A series of nanobody variants against a DUF424 protein

A surface that mixes greasy side chains with polar and charged ones poses an awkward chemical problem. A binder gains by shielding the greasy groups from water, but pays for every polar group it buries without a partner. The site studied here, on a DUF424 domain-containing protein from Euryarchaeota, was such a mixture, spread over strands, helices and loops.

The target sequence, possibly one domain of the full protein: MFLKIHHSPEMGDVVAVCDRELLNTTISHDTMTVTISEAFYGNTPATEAEVRAVLKNAGNANLMGERVVSMAIEMGLCTRAGCVMIGKVPHAQIYQL

The starting nanobody (VHH): QVQLVESGGGVVQPGRSLRLSCAASGFTFSDYNTGWYRQAPGKQRELVAYINFGGSDIRYADSVKGRFTISRDNSKNTMYLQMNSLKPEDTAVYYCARRDMFDPPKIYWGQGTQVTVSS

Modelled complex:
Amino acid sequence: MFLKIHHSPEMGDVVAVCDRELLNTTISHDTMTVTISEAFYGNTPATEAEVRAVLKNAGNANLMGERVVSMAIEMGLCTRAGCVMIGKVPHAQIYQL
Amino acid sequence: QVQLVESGGGVVQPGRSLRLSCAASGFTFSDYNTGWYRQAPGKQRELVAYINFGGSDIRYADSVKGRFTISRDNSKNTMYLQMNSLKPEDTAVYYCARRDMFDPPKIYWGQGTQVTVSS
């Protein structure tokens, strides 16, 4: 997985995680096109253990791919019904209030 | 251009109710997750309620759980906040927001509507 933390004055910290194979690909669904960019998801590999540790305390997260989305569902951070499919790729946005 | 216009704010007594509306235009509303934020005098803007594009994932701040209900009608490009059992601590400017958590992360804000709860 790739992991990057964005520090935003408006949103606070935003944790971006994508599955390894998705980086630098473009996915689309009807009216939505998303590039899985290094600018947002970074290029720093992270283990599942490192990703779990960061997500446990994350107030805001953007997750891209079946592996990271399934992990977040298992952790109770989101539900499958709350995820969107972009083509064959699941995407989740996490808000821990 | 993205527009979010709040309405329904006002001055009410404690224990009363208000319903806020947010009219969205300039984008495909049904593709985006949205929420209500509030900012009390001298405090940071905080997320109060969140609803995803399809209405299947709804979250509330602990301070409003059981009293506030967020909803949306994608056919009318409108999001709502039903505020029941209002307290003086709910006094704030309430903002409708579209949260883009893509590259780059961005929030599109409405201009806000004032809610004042006082006796």

All structures and outcomes were computed by modelling and comparing complexes, and none was measured. Residues are numbered sequentially along each chain, without an antibody numbering scheme. Each design was made by editing the baseline, meaning the best nanobody so far, and was compared with it. The first baseline was the starting sequence, which could not be placed on the target with confidence.

Y50T+D100K ranked worse than the baseline. It traded an aromatic ring in the binder's CDR2 for a small hydroxyl side chain and reversed a charge in CDR3. Neither version had a reliable binding geometry, so there were no contacts to explain the drop.

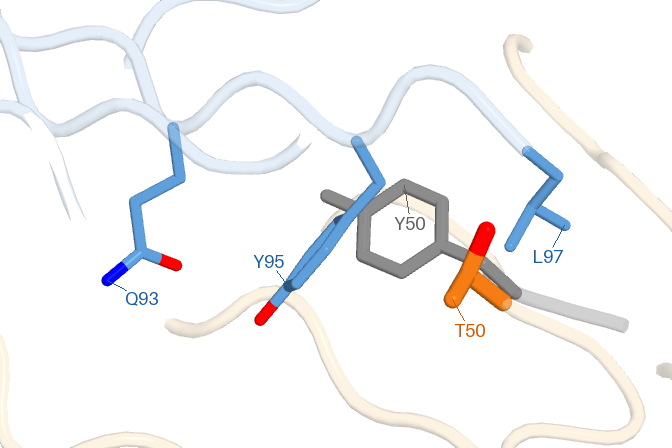
The Y50T edit near target Gln93, Tyr95 and Leu97, with the old side chain in gray, the new one in orange and target residues in blue. These views use one predicted model apiece and draw its polar contacts as dashes; the text follows the consensus of the predictions, so the two can differ.

With D103Y+I107V, the ranking stayed about level. These CDR3 edits replaced a carboxylate with an aromatic ring and shortened a branched side chain by one carbon. The nanobody's position on the target remained uncertain, and neither edit was kept.

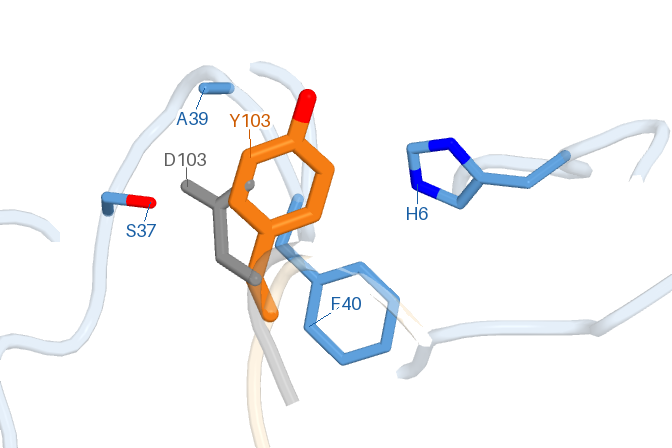
The D103Y edit beside target His6, Ser37, Ala39 and Phe40.

N33D+R99L made no appreciable difference. The binder gained a negative charge in CDR1 and exchanged a positive one in CDR3 for a hydrophobic leucine, still without a trustworthy placement. A flat result from a pair can mean two neutral edits or two that cancel.

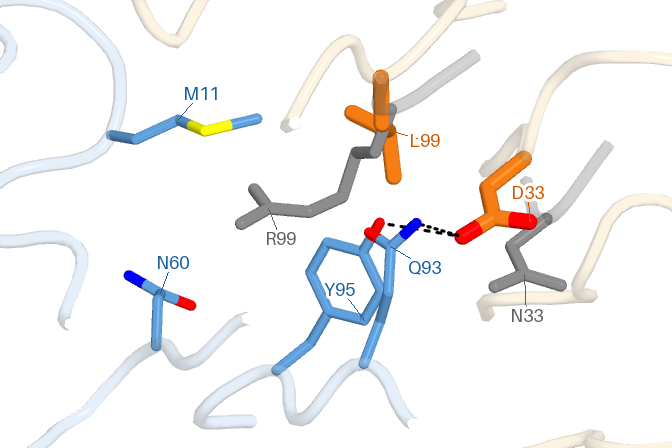
R99L and N33D, shown with target Met11, Asn60, Gln93 and Tyr95.

R99K+K106F ranked lower. Binder position 99 kept its positive charge, while position 106 went from a flexible cation to an aromatic ring. No dependable contacts were available before or after, so the cause stayed open and the starting sequence remained the baseline.

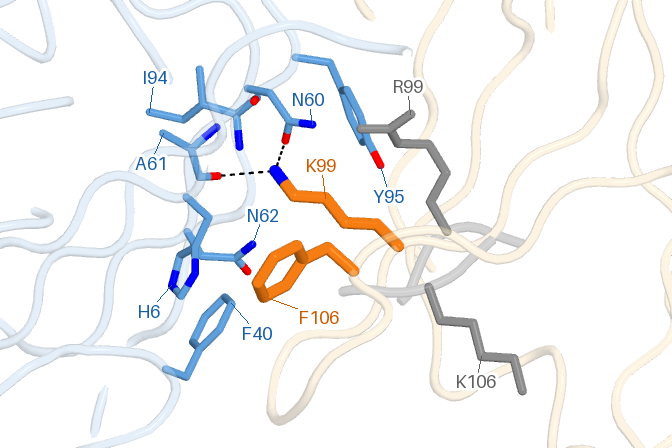
R99K and K106F among target residues including His6, Phe40, Asn62 and Tyr95.

The pair R99L+D103Y roughly tied with the baseline. It did, however, settle into a defined position, with the binder's Leu99 against target Tyr95 and its Tyr103 against Ala39 and Phe40 in a target helix. A clearer geometry had not brought a higher rank, and the design was set aside.

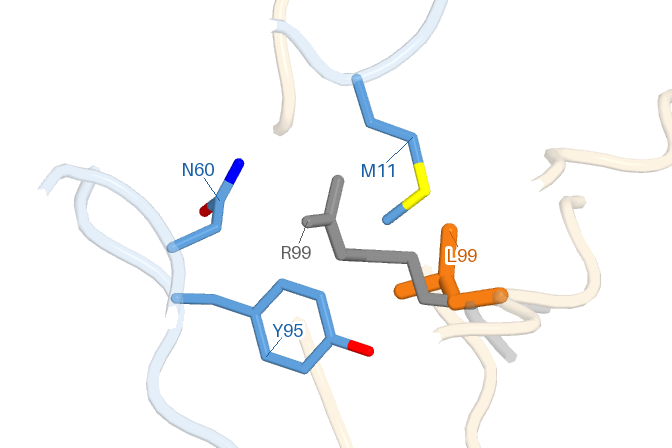
The R99L edit of this pair, with target Met11, Asn60 and Tyr95.

R99L alone was predicted to bind more tightly, and it became the baseline. Where the binder's Arg99 had no contacts that could be trusted, Leu99 rested on target Tyr95. Leucine probably suited this spot because it could cover the ring without burying a charge. The design also clarified the earlier ties. Both had contained R99L, so N33D and D103Y had each offset its benefit, even though the binder's Tyr103 had made plausible contacts.

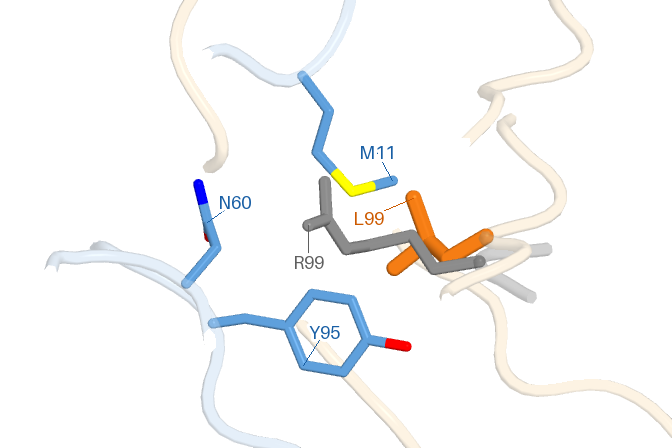
R99L as a single edit, near target Met11, Asn60 and Tyr95.

Under K106T+I107M, the modelled interface deteriorated sharply. In the baseline, binder Lys106 only grazed Glu10 and Met11 in a target loop, while binder Ile107 lay against both and made a backbone hydrogen bond to that glutamate. The variant lost its defined placement. Removing a positive charge near an acid, or replacing a stiff branched side chain with flexible methionine, could each have contributed.

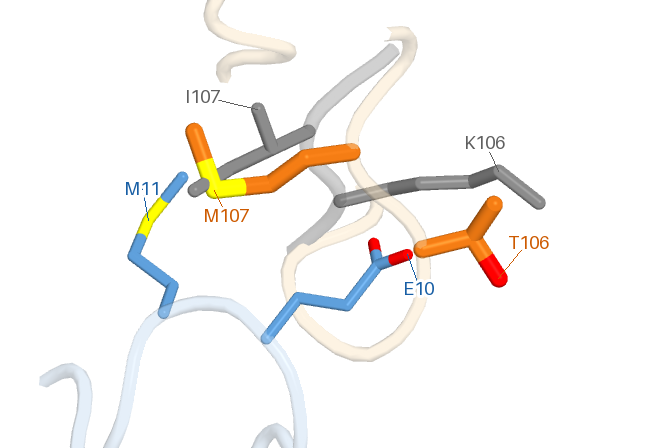
I107M and K106T by target Glu10 and Met11, with the variant overlaid on the baseline's pose.

D103E+K106R was predicted to impair binding. Both edits preserved charge, yet the nanobody could no longer be positioned reliably. Its Asp103 had sat against target Ala39 and Phe40, and the extra methylene of glutamate may have fitted poorly there. The simultaneous change at binder position 106 kept that a tentative reading.

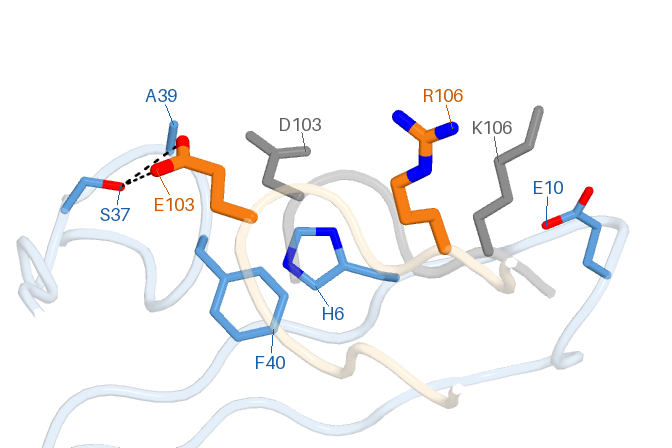
D103E and K106R with target His6, Glu10, Ser37, Ala39 and Phe40.

L99I+D103F ranked worse. The binder's Leu99 had touched target Tyr95, and its Asp103 had touched target Ala39 and Phe40, but the variant gave no credible complex. Isoleucine branches closer to the backbone than leucine, and phenylalanine is far bulkier than aspartate. Either might have been responsible, although the earlier cost of tyrosine suggested that a ring was unwelcome at position 103.

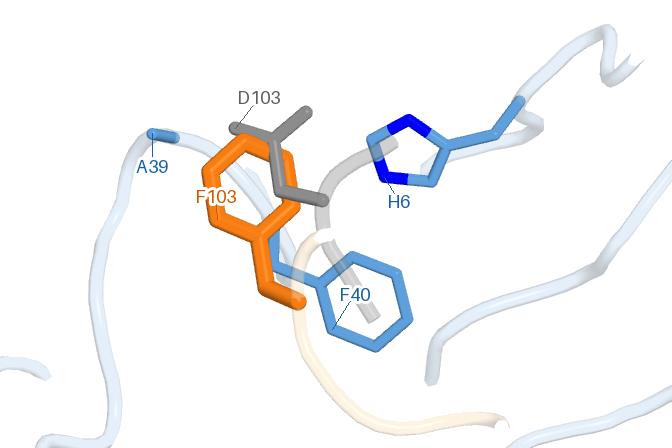
The D103F edit next to target His6, Ala39 and Phe40.

Y50M+P105L ranked far lower. The binder's Tyr50 had leaned on target Tyr95, while its Pro105 had nestled against target His6, Val14 and Phe40 and made a backbone hydrogen bond to target Ser8. After the edits, no clear binding mode remained. Both replacements were hydrophobic, so greasiness alone seemed unable to substitute for the shape of at least one of these rings.

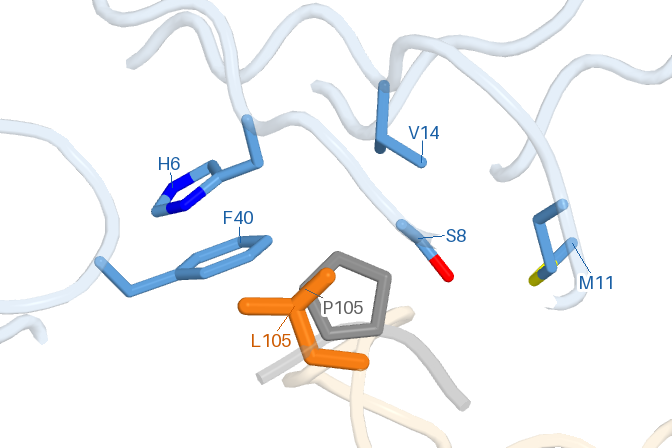
The P105L edit among target His6, Ser8, Met11, Val14 and Phe40.

The modelled interface improved with K106R+I107V, and both edits entered the baseline. Binder Arg106 stayed peripheral, brushing target Ser8 as well as the Glu10 and Met11 that lysine had brushed. Binder Val107 kept the packing against target Glu10 and Met11 but lacked isoleucine's backbone hydrogen bond, and the framework's Trp109 now reached that same glutamate. The smaller valine may have let this stretch of the nanobody settle differently against the target loop.

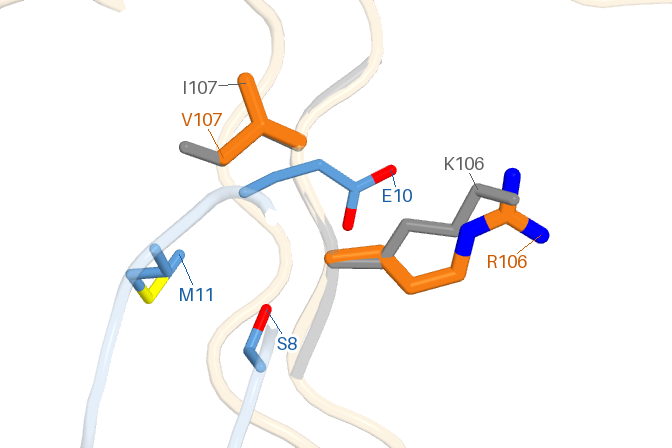
I107V and K106R alongside target Ser8, Glu10 and Met11.

V107I, which restored isoleucine while keeping the binder's Arg106, was predicted to bind more weakly. Ile107 still lay against target Glu10 and Met11 and recovered its backbone hydrogen bond. Elsewhere, though, binder Trp109 lost its contact with target Glu10, and binder Met101 stopped packing against target Asn62. This single edit showed that valine was preferred in this setting, apparently because packing across the interface outweighed a local hydrogen bond. Valine stayed.

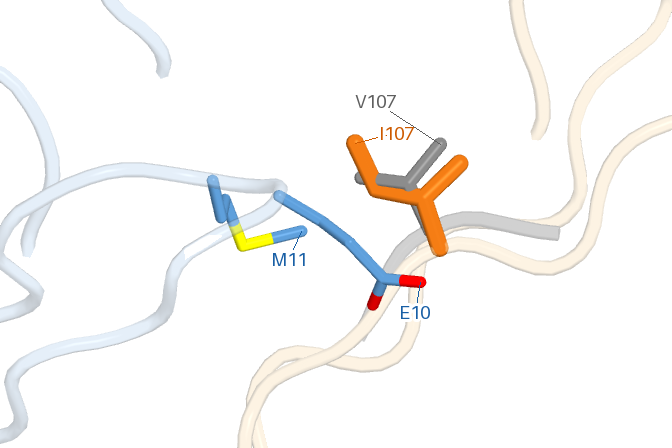
The V107I edit against target Glu10 and Met11.

L99F+F102L was predicted to impair binding severely. In the baseline, binder Leu99 contacted both Met11 and Tyr95 of the target, while binder Phe102 skimmed target Phe40, Tyr41, Asn62, Met64, His91 and Gln93. The variant had no dependable placement. A ring may have been too large at position 99, or leucine too small at 102, and the pair could not separate those possibilities.

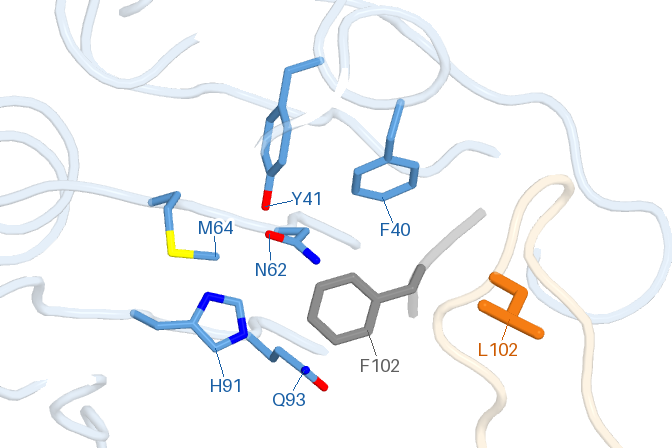
F102L with target Phe40, Tyr41, Asn62, Met64, His91 and Gln93, the variant superimposed on the baseline's pose.

D57L, in CDR2, ranked far worse. The binder's Asp57 had rested against Gly82 in a target helix, and with leucine the complex became uncertain. Glycine has no side chain and leaves the polar backbone exposed, which might suit a short polar neighbor better than a bulkier greasy one. Aspartate may also have supported the shape of CDR2, since its modest contact hardly accounted for so large a loss.

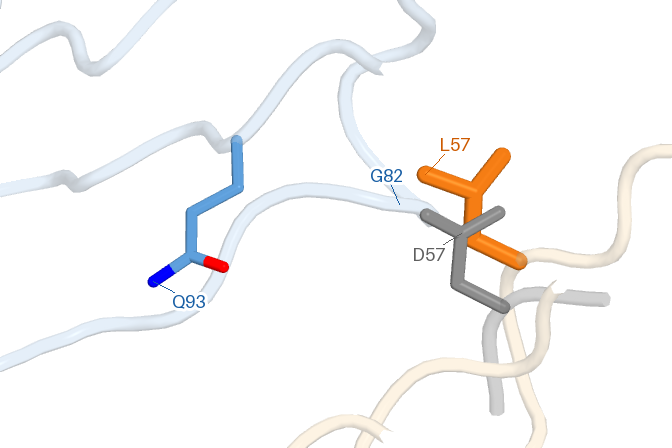
The D57L edit near target Gly82 and Gln93.

With P105G, the nanobody was predicted to bind much more weakly. Proline's packing against target His6, Val14 and Phe40, and its backbone hydrogen bond to target Ser8, gave way to an unresolved placement. Glycine could in principle make the same hydrogen bond, but it offers no ring to bury and loosens the backbone. Together with the earlier design carrying leucine here, this suggested a need for proline's compact shape and rigidity.

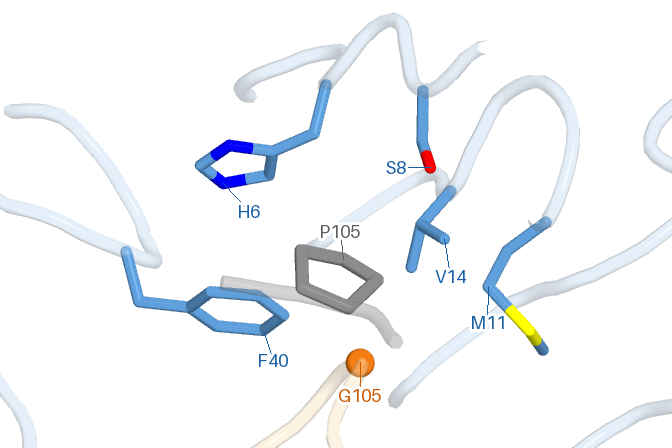
P105G, shown with target His6, Ser8, Met11, Val14 and Phe40.

V107K made the modelled interface deteriorate greatly. The binder's valine had sat against target Glu10 and Met11, and although lysine offered a possible salt bridge to the glutamate, no convincing complex emerged. The position seemed to reward a short, branched, nonpolar side chain more than an opposite charge, a reading that also fitted the results with isoleucine and methionine.

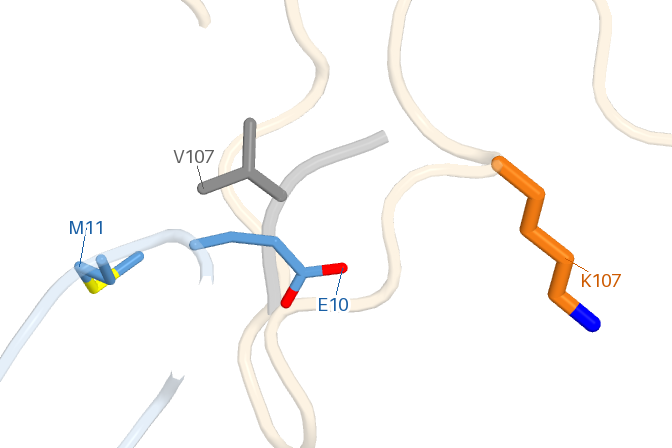
V107K by target Glu10 and Met11, with the variant placed on the baseline's pose.

G54L+R106K ranked higher and was carried forward as the baseline. The binder's Gly54 had made no consistent contact, whereas Leu54 reached Val84 on a target strand. Binder position 106, now lysine again, only brushed target Ser8, Glu10 and Met11, as arginine had. The added hydrophobic contact was a plausible source of the gain, but neither edit was tested alone on this background.

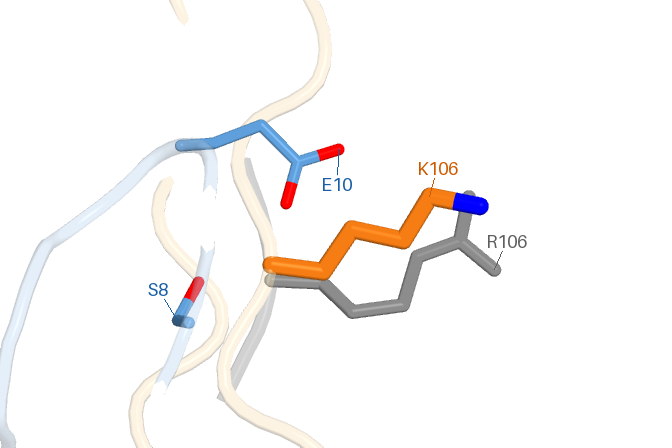
The R106K edit beside target Ser8 and Glu10.

F102G ranked far lower than that baseline. Binder position 102 made only glancing contact with target Phe40 both before and after, and binder Val107 even gained a backbone hydrogen bond to target Glu10. The contacts did not explain the loss. Phenylalanine may have helped hold CDR3 in shape, a job that flexible glycine would do poorly, and it was retained.

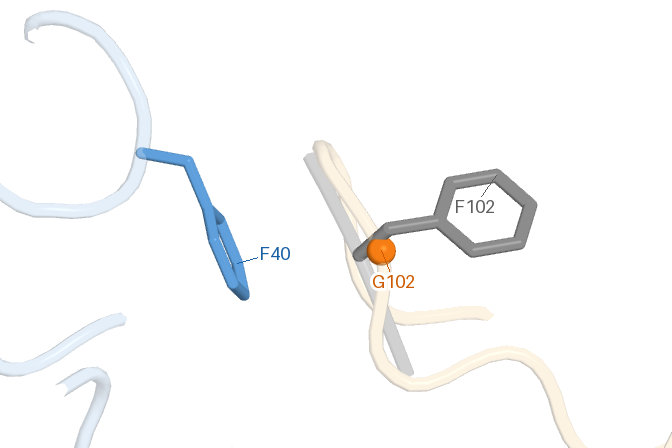
The F102G edit next to target Phe40.

The best design overall was the one produced by G54L+R106K. Because position 106 had returned to lysine, it differed from the start by G54L+R99L+I107V. It ranked far better than the starting nanobody, and its interface was predicted with moderate confidence.

Its sequence: QVQLVESGGGVVQPGRSLRLSCAASGFTFSDYNTGWYRQAPGKQRELVAYINFLGSDIRYADSVKGRFTISRDNSKNTMYLQMNSLKPEDTAVYYCARLDMFDPPKVYWGQGTQVTVSS

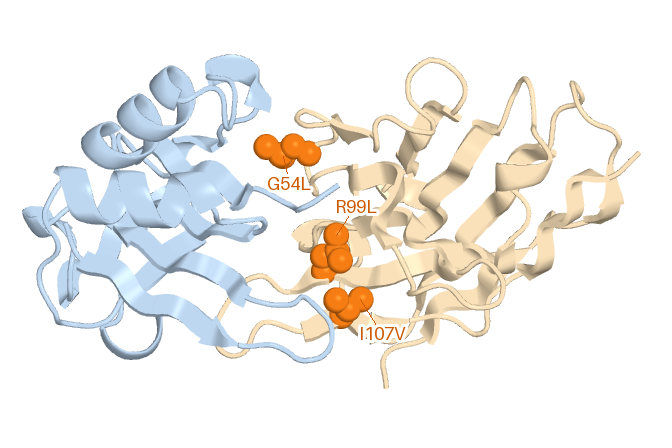
The whole final complex, with the target in pale blue, the binder in pale orange and the side chains from G54L+R99L+I107V as orange spheres.

For this target, the predictions favored a largely hydrophobic interface led by CDR3. The binder's Met101, which was never edited, lay at its center, touching target Met11, Val14, Asn60, Ala61, Asn62, Gln93 and Tyr95 and making a backbone hydrogen bond to Asn62. Around it, the preferred binder residues were leucine at 99 against target Met11 and Tyr95, proline at 105 against target His6 and Val14, and valine at 107 against target Glu10 and Met11. The predictions also supported keeping the binder's short Asp103 beside target Phe40, and its Phe102 despite sparse contacts. Every baseline had lysine or arginine at 106.

Outside CDR3, the favored design kept binder Asn33, hydrogen bonded to target Gln93, and binder Asp57 against target Gly82. The binder's Phe53 and Leu54 covered target Val84, its Leu47, Tyr50 and Arg59 between them covered target Tyr95 and Leu97, and its Trp109 met target Glu10, though none of these contributions was isolated.

The predictions argued against glycine at binder positions 102 and 105, arginine at 99, lysine at 107, aspartate at 33, leucine at 57 and tyrosine at 103. They favored nonpolar side chains sized to each spot, with the small polar residues and the likely supports of CDR3's shape left in place.